The binder covers a surface of the LexA repressor of Schwartzia succinivorans where hydrophobic side chains and exposed backbone lie among loops bearing acidic residues. It is a 67-residue minibinder of two helices joined by a loop. All structures and binding outcomes described here are computed rather than measured.

The target sequence is MTLENTIHEYREKNKLSMDEFAKSLVQSPPLQPEDSETCPIPLIGDIAAGIPINAEQNIREYIPVNRSIVERCNGECFCLKVKGTSMIPEILDGDIIVVDSVIDPSRINTKDNIVIMIETTATVKHLSITDKGFLLTANNPDVYKPHFYDRDQVRTLPVTIAGKVVSLQREF

The starting binder is NEEEEEEEEKQKEIRRVEILITVVEKQYKRLKKRYAGKENSEAFLRYKAILEKIYQKDMRERDKLKQ

This is the structural model for those sequences.
């Protein structure tokens, strides 16, 4: 199934007029101050099975994030609280990471911190995409051994890119 | 030889681009699941358009390499 076919099927199954669609978009803006230096970005709780990331019951609180960071995001931004030490010293246990939910995989660098969903669990790793598949690595190999997903596994397993870390906040 | 090396590098690049396409397709499937019941929302449609643009870029690159 191609993305083009998926978009066409969506429009056929959802026979909304363009006028109704336009009104829906205008009438549902996010309630954020336009001139504020920061944007309230949802901190998503532990991503347990069965709770969608953007559902209100999954939102623990809102984190003020610099507007310039949010405006550079391709997609919806969200925050996660980091558990574990696989990405030390760059990312510490308890850090709040800001994630851009839509990325161009052709622009991923091996130094980027990428949020990977495995089923319903999120993890932060470095990602390398080659002709052979995905390679996930961490800064701390004692905690995380490199894991490879071949081409068939990338296609068929519930392993997806949830986004790219664009900022972090840490309390001392 | 050089010609065989160039063909192998071309095939390697095609395989890599095909993985990039798969990644975008999986991002879209996840987006649909996340916005189930909200497919008419401004947010969903905006993010879908961004993914479509990326998808078309990768498809064009694959087609170019296969010429």
């Amino acid at each position: 199934m191609t993305l083009e076919n998926t978009i066409h099927e969506y429009r056929e199954k959802n026979k909304l007029s363009m006028d109704e669609f336009a009104k829906s978009l205008v009438q549902s803006p996010p309630l954020q101050p336009e001139d504020s230096e920061t944007c309230p970005i949802p901190l998503i709780g532990d991503i347990a099975a069965g709770i969608p990331i953007n559902a209100e019951q999954n939102i623990r609180e809102y984190i003020p994030v610099n507007r310039s960071i949010v405006e550079r995001c391709n997609g919806e931004c969200f925050c996660l609280k980091v558990k574990g030490t696989s990405m030390i010293p760059e990312i510490l246990d308890g850090d709040i990471i800001v994630v851009d939910s839509v990325i161009d995989p052709s622009r991923i660098n091996t130094k980027d911190n990428i949020v990977i969903m495995i089923e319903t669990t999120a993890t932060v790793k470095h990602l390398s995409i080659t002709d052979k598949g995905f390679l996930l690595t961490a800064n701390n190999p004692d905690v995380y051994k490199p894991h490879f997903y071949d081409r068939d596994q990338v296609r068929t397993l519930p392993v997806t890119i949830a986004g790219k870390v664009v900022s972090l906040q840490r309390e001392f | 030889n050089e010609e065989e090396e160039e063909e192998e590098e071309k095939q390697k690049e095609i395989r890599r681009v095909e993985i990039l396409i798969t990644v975008v397709e999986k991002q879209y499937k996840r987006l649909k699941k996340r916005y189930a019941g909200k497919e008419n929302s401004e947010a969903f449609l905006r993010y879908k358009a961004i993914l479509e643009k990326i998808y078309q870029k990768d498809m064009r690159e694959r087609d170019k390499l296969k010429q």

Each variant is made from the template, the best design so far, and compared with it. Edited residues always belong to the binder, and their contact partners to LexA.

Ile19Tyr/Glu39Leu/Ser41Arg/Glu42Gln changes a first-helix isoleucine lying against Ile129, Asp131 and Arg151, and three residues around the loop without steady contacts. Predicted binding is greatly weakened. The variant cannot be placed reliably; tyrosine may be too bulky here, but its effect is not isolated.

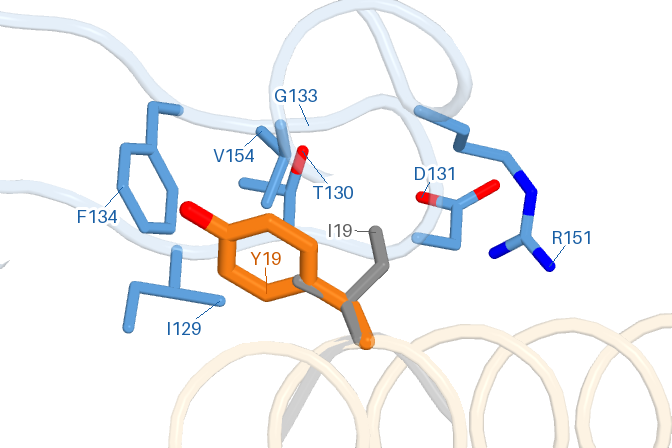
Ile19Tyr laid onto the template's pose, with the old side chain gray, the new one orange and target residues, including Ile129, Asp131 and Arg151, blue. Dashes in these pictures mark polar contacts in a single prediction; the description keeps to bonds found in a majority of the models.

Tyr47Leu replaces a second-helix ring resting on Gly75 and Glu76. The edit is best called neutral for predicted binding. Leucine keeps both contacts, suggesting that the ring is dispensable, although the pose shifts.

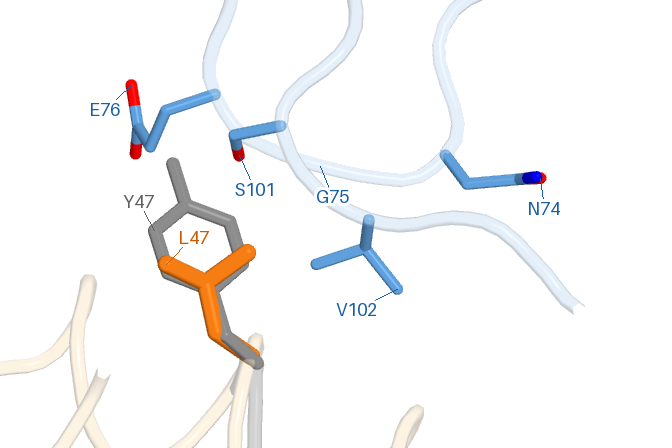
Tyr47Leu beside target Gly75 and Glu76.

Lys26His/Arg30Asn/Glu52Ser/Tyr55Ala removes a first-helix lysine hydrogen-bonded to the backbone of Val154, Leu157 and Val159. Arg30 only grazes LexA, and the other two lack steady contacts. Predicted binding is flat against the template. His26 retains only a contact with Thr160, while Ser52 reaches Ile7; the lost bonds may be unimportant or offset.

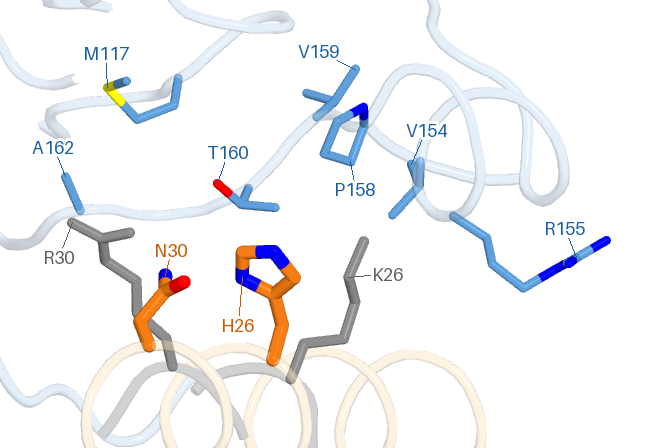
Lys26His/Arg30Asn near target Val154, Val159 and Thr160.

Ile54Met alters a second-helix residue that touches Asp104. The modeled complex suggests tighter binding, and this variant becomes the template. Methionine also reaches Ile103, probably because it is longer and more flexible. In this model, binder Arg30 also hydrogen-bonds to the target backbone.

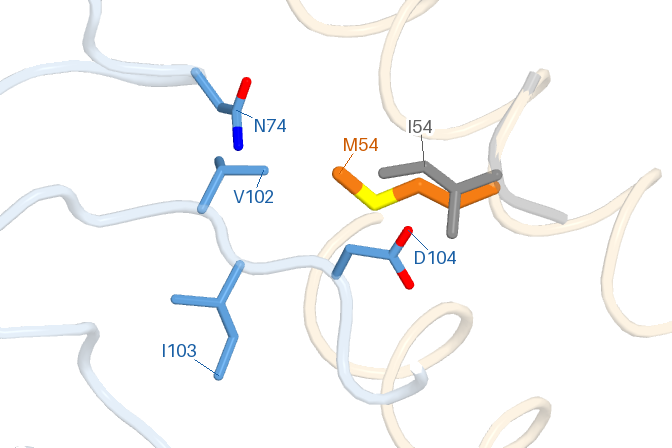
Ile54Met beside target Ile103 and Asp104, with the old binder laid onto the new pose.

Arg30Leu replaces that arginine, whose backbone partners are Ser101 and Ile161. The edit weakens predicted binding. Leucine merely brushes Met117, Thr160, Ile161 and Ala162, and its side chain's inability to donate hydrogen bonds is the likely cost.

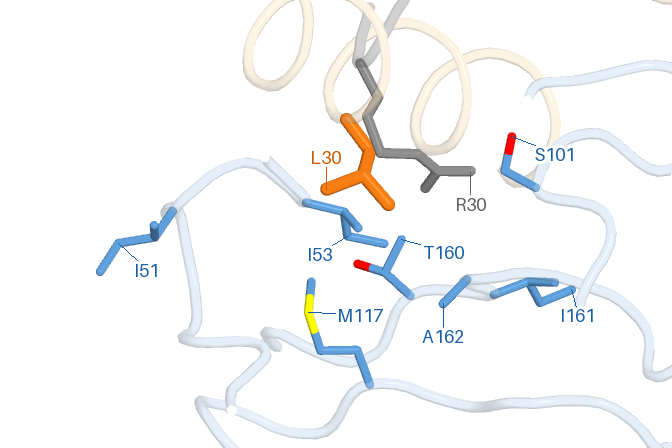
Arg30Leu among target Ser101, Ile161 and Ala162.

Tyr35Phe removes a first-helix hydroxyl that hydrogen-bonds to Glu76. It counts as neutral in the prediction. Phenylalanine scarcely meets Glu76, so the bond seems to add little.

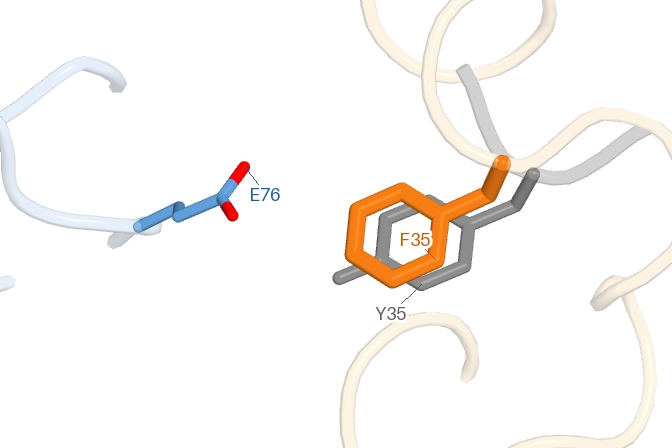
Tyr35Phe beside target Glu76.

Glu18Gln/Arg34Tyr/Asn40Lys/Arg46Gln changes two first-helix residues in salt bridges, Glu18 with Arg151 and Arg34 with Glu76, and two with glancing contacts. Predicted binding is far down against the template. The pose shifts, none of the new residues holds a steady contact, and binder Arg15 and Lys26 lose bonds to the target backbone. Lost charge pairing is a plausible cause, though no single edit can be blamed.

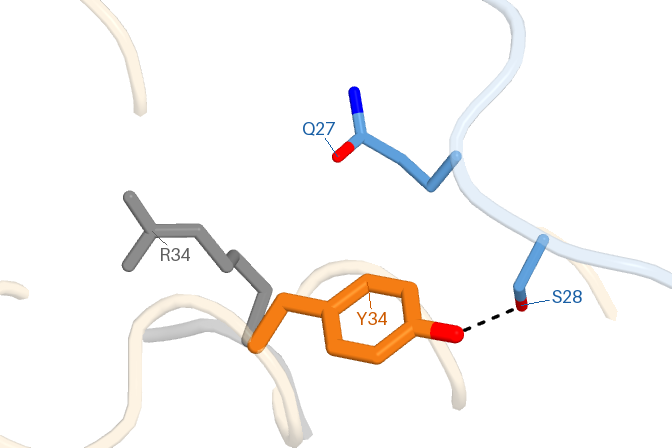
Arg34Tyr with target Gln27 and Ser28, the old binder laid onto the new pose.

Arg30Phe puts an aromatic ring in place of the arginine bonded to Ser101 and Ile161. The model points to much looser binding. Phenylalanine finds no steady contact, which suggests that hydrophobic bulk cannot replace these backbone bonds once they have formed.

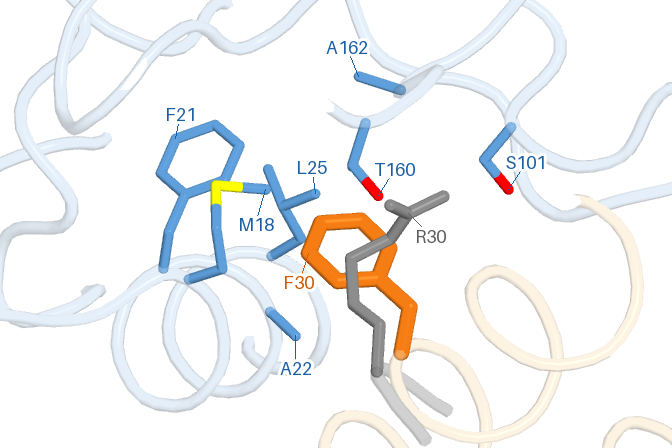
Arg30Phe with target Ser101, Thr160 and Ala162.

Arg15Asp/Arg16Tyr/Ile50Arg/Asp58Phe spans both helices. In the first, Arg15 pairs with Asp131 and contacts Arg151, and Arg16 touches Thr130 and Asp131; in the second, Ile50 meets Asn74, and Asp58 sits near the like-charged Asp104. Predicted binding strengthens, and all four edits enter the template.

Asp15 now forms a salt bridge with Arg151, while binder Glu18 loses its own. Tyr16 extends to Ile129, Arg50 bonds to the Asn74 backbone, and Phe58 covers Pro105 and Ser106. Binder Arg30 also gains contacts with Pro52 and Ala162. Broader packing and relief of repulsion near Asp104 may both help, but the credit belongs to the set.

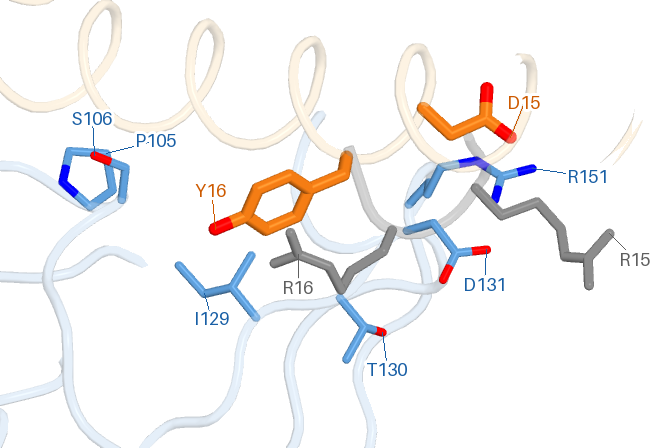
Arg15Asp/Arg16Tyr beside target Ile129, Asp131 and Arg151.

Lys12Arg/Val24Ile/Arg34Lys/Lys38Arg makes four conservative exchanges. Lys12 touches Asp131, Val24 touches Pro105, Arg34 engages Pro52, Asn54 and Glu76, and Lys38 in the loop pairs with Glu56. The set is a predicted loss for binding. The other three positions keep their partners, but Lys34 retains only the Glu76 salt bridge, and binder Arg30 and Lys33 leave Pro52. Arginine may therefore supply packing and backbone bonding that charge alone does not.

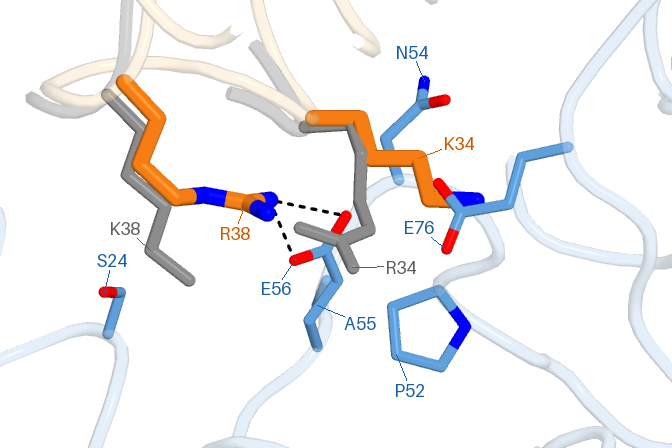
Arg34Lys/Lys38Arg near target Pro52, Asn54, Glu56 and Glu76.

Glu42Ser changes a second-helix residue with no steady partner. Computed binding stays level with the template. Serine likewise makes no lasting contact, which probably explains the indifference.

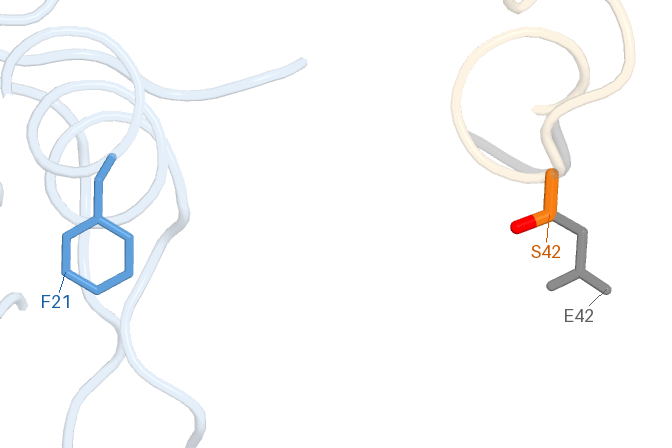
Glu42Ser with target Phe21.

Asp15Asn neutralizes the aspartate that pairs with Arg151 and lies near Asp131. The modeled complex suggests essentially unchanged binding. Asparagine still touches both, and the lost attraction may be balanced by the lost repulsion.

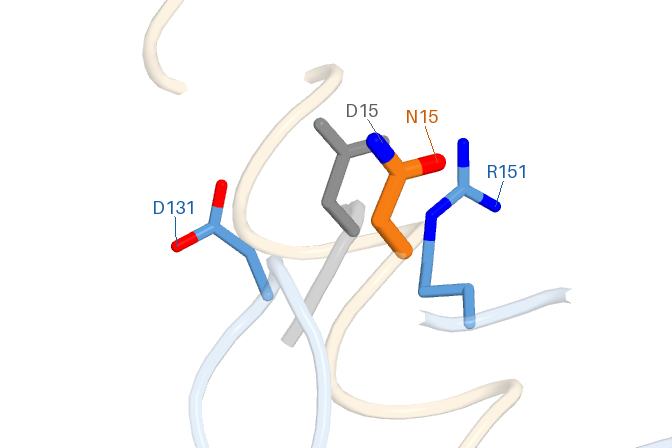
Asp15Asn beside target Asp131 and Arg151.

Tyr16Trp enlarges the ring lying across Ile129, Thr130 and Asp131. This leaves predicted binding about as it is. Tryptophan adds contact with Ser106 and a hydrogen bond to the Ile129 backbone; the contacts do not explain why no gain follows.

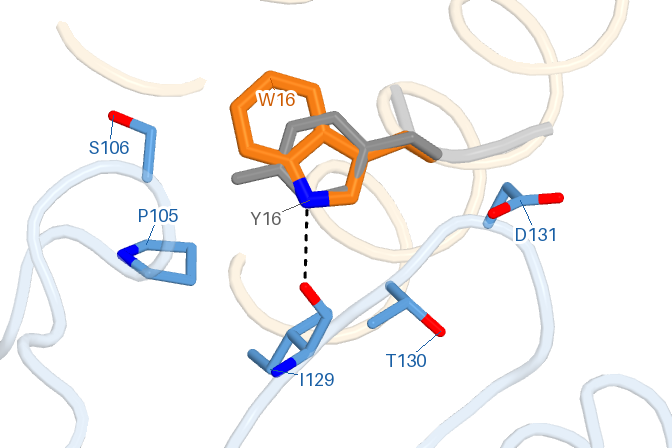
Tyr16Trp with target Ser106, Ile129, Thr130 and Asp131.

Asp15Trp substitutes a large ring for the aspartate beside Asp131 and Arg151. The prediction is best read as neutral. Tryptophan rests against both without a salt bridge, implying that this position needs neither a charge nor a small side chain.

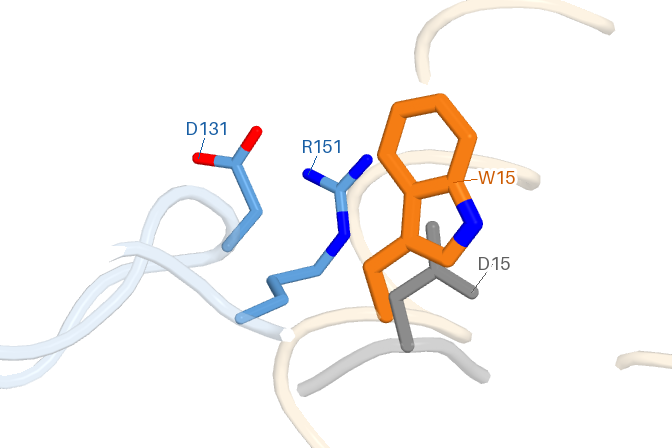
Asp15Trp beside target Asp131 and Arg151.

Arg50Gly deletes the side chain that touches Asn74 and bonds to its backbone. Predicted binding is flat against the template. Glycine makes no steady contact, so this interaction appears dispensable.

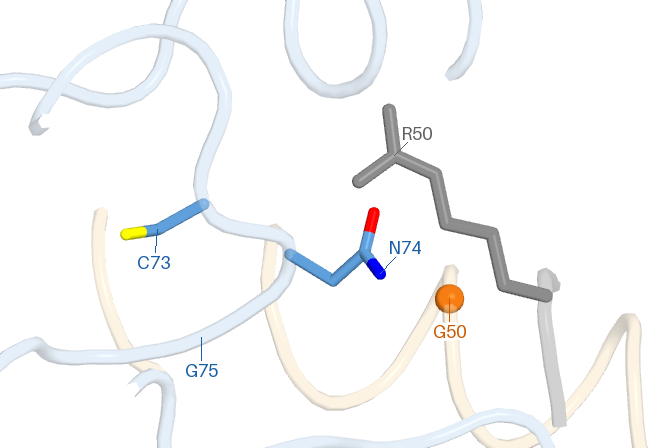
Arg50Gly near target Cys73, Asn74 and Gly75.

Ile19Thr places a smaller, polar residue where isoleucine meets Ile129, Asp131, Gly133 and Arg151. The model indicates no real change in binding. Threonine keeps Ile129 and hydrogen-bonds to Arg151, and binder Glu18 regains its salt bridge, perhaps compensating for the reduced packing.

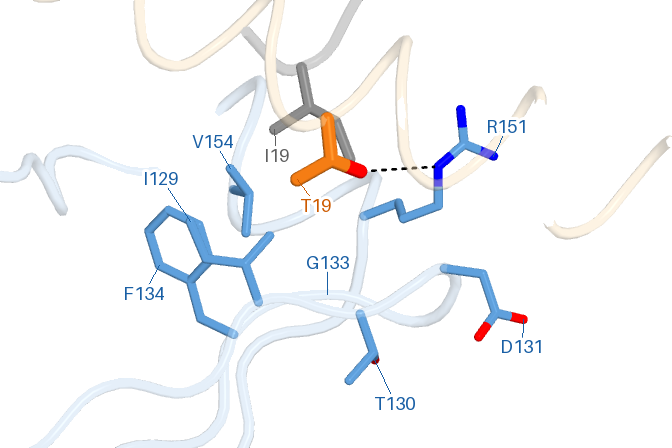
Ile19Thr among target Ile129, Asp131, Gly133 and Arg151.

Lys12Gln removes the charge from a first-helix residue lying against Asp131. The edit leaves expected binding much the same. Glutamine preserves the contact, which apparently does not depend on charge.

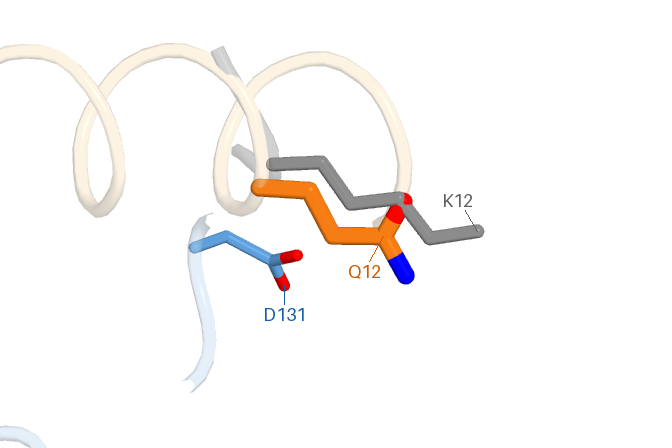
Lys12Gln beside target Asp131.

Lys38Glu/Asn40Gly/Glu42Ala/Lys57Arg alters two salt-bridged lysines, Lys38 with Glu56 and second-helix Lys57 with Asp104, and two residues without steady partners. The set rates as neutral for predicted binding. Glu38 loses its bridge, whereas Arg57 keeps its own and bonds to Ser106, though close to the like-charged Arg107. These effects may be small or may cancel.

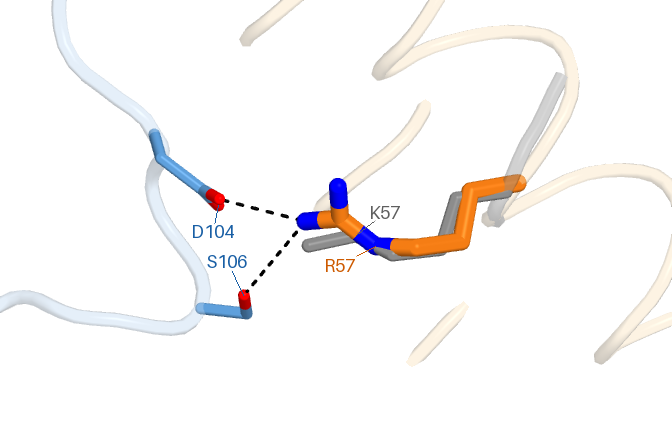
Lys57Arg beside target Asp104 and Ser106.

The best design overall carries Arg15Asp/Arg16Tyr/Ile50Arg/Ile54Met/Asp58Phe. It is predicted to bind far better than the starting binder, and its interface is modeled with confidence.

Its sequence is NEEEEEEEEKQKEIDYVEILITVVEKQYKRLKKRYAGKENSEAFLRYKARLEKMYQKFMRERDKLKQ

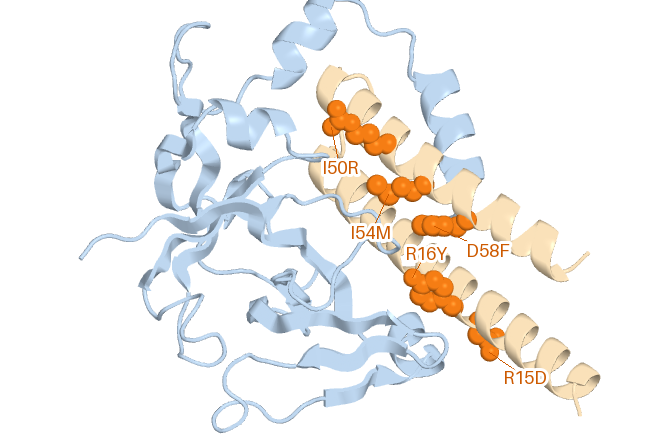
The whole final complex, with LexA pale blue, the binder pale orange and the side chains that differ from the start as orange spheres.

The predictions favor a hydrophobic center flanked by polar anchors. Binder Leu20, Val23 and Val24 gather around target Pro105, with Ile129, Phe134 and Ile161 alongside, although none of these binder positions is varied alone. Methionine at binder position 54, reaching target Ile103, is the only single edit that improves predicted binding. Aromatic residues at 16 and 58 extend the packing, and the latter removes an acid from beside target Asp104, but their benefit is seen only within a group.

Among the anchors, the models favor arginine at binder position 30, bonded to the backbone of target Ser101, Ile161 and Ala162. Leucine and phenylalanine are to be avoided there, and asparagine is tolerated in a combined variant made before those bonds appear. Arginine also seems preferable at 34, against target Pro52, Asn54 and Glu76, since both combined variants that replace it fare worse. Position 19 accepts the compact, branched isoleucine or threonine, while tyrosine remains suspect. Binder positions 12, 15, 35, 42, 47 and 50 tolerate the single edits tried, so an extra hydrogen bond or salt bridge at these sites should not by itself be expected to strengthen binding.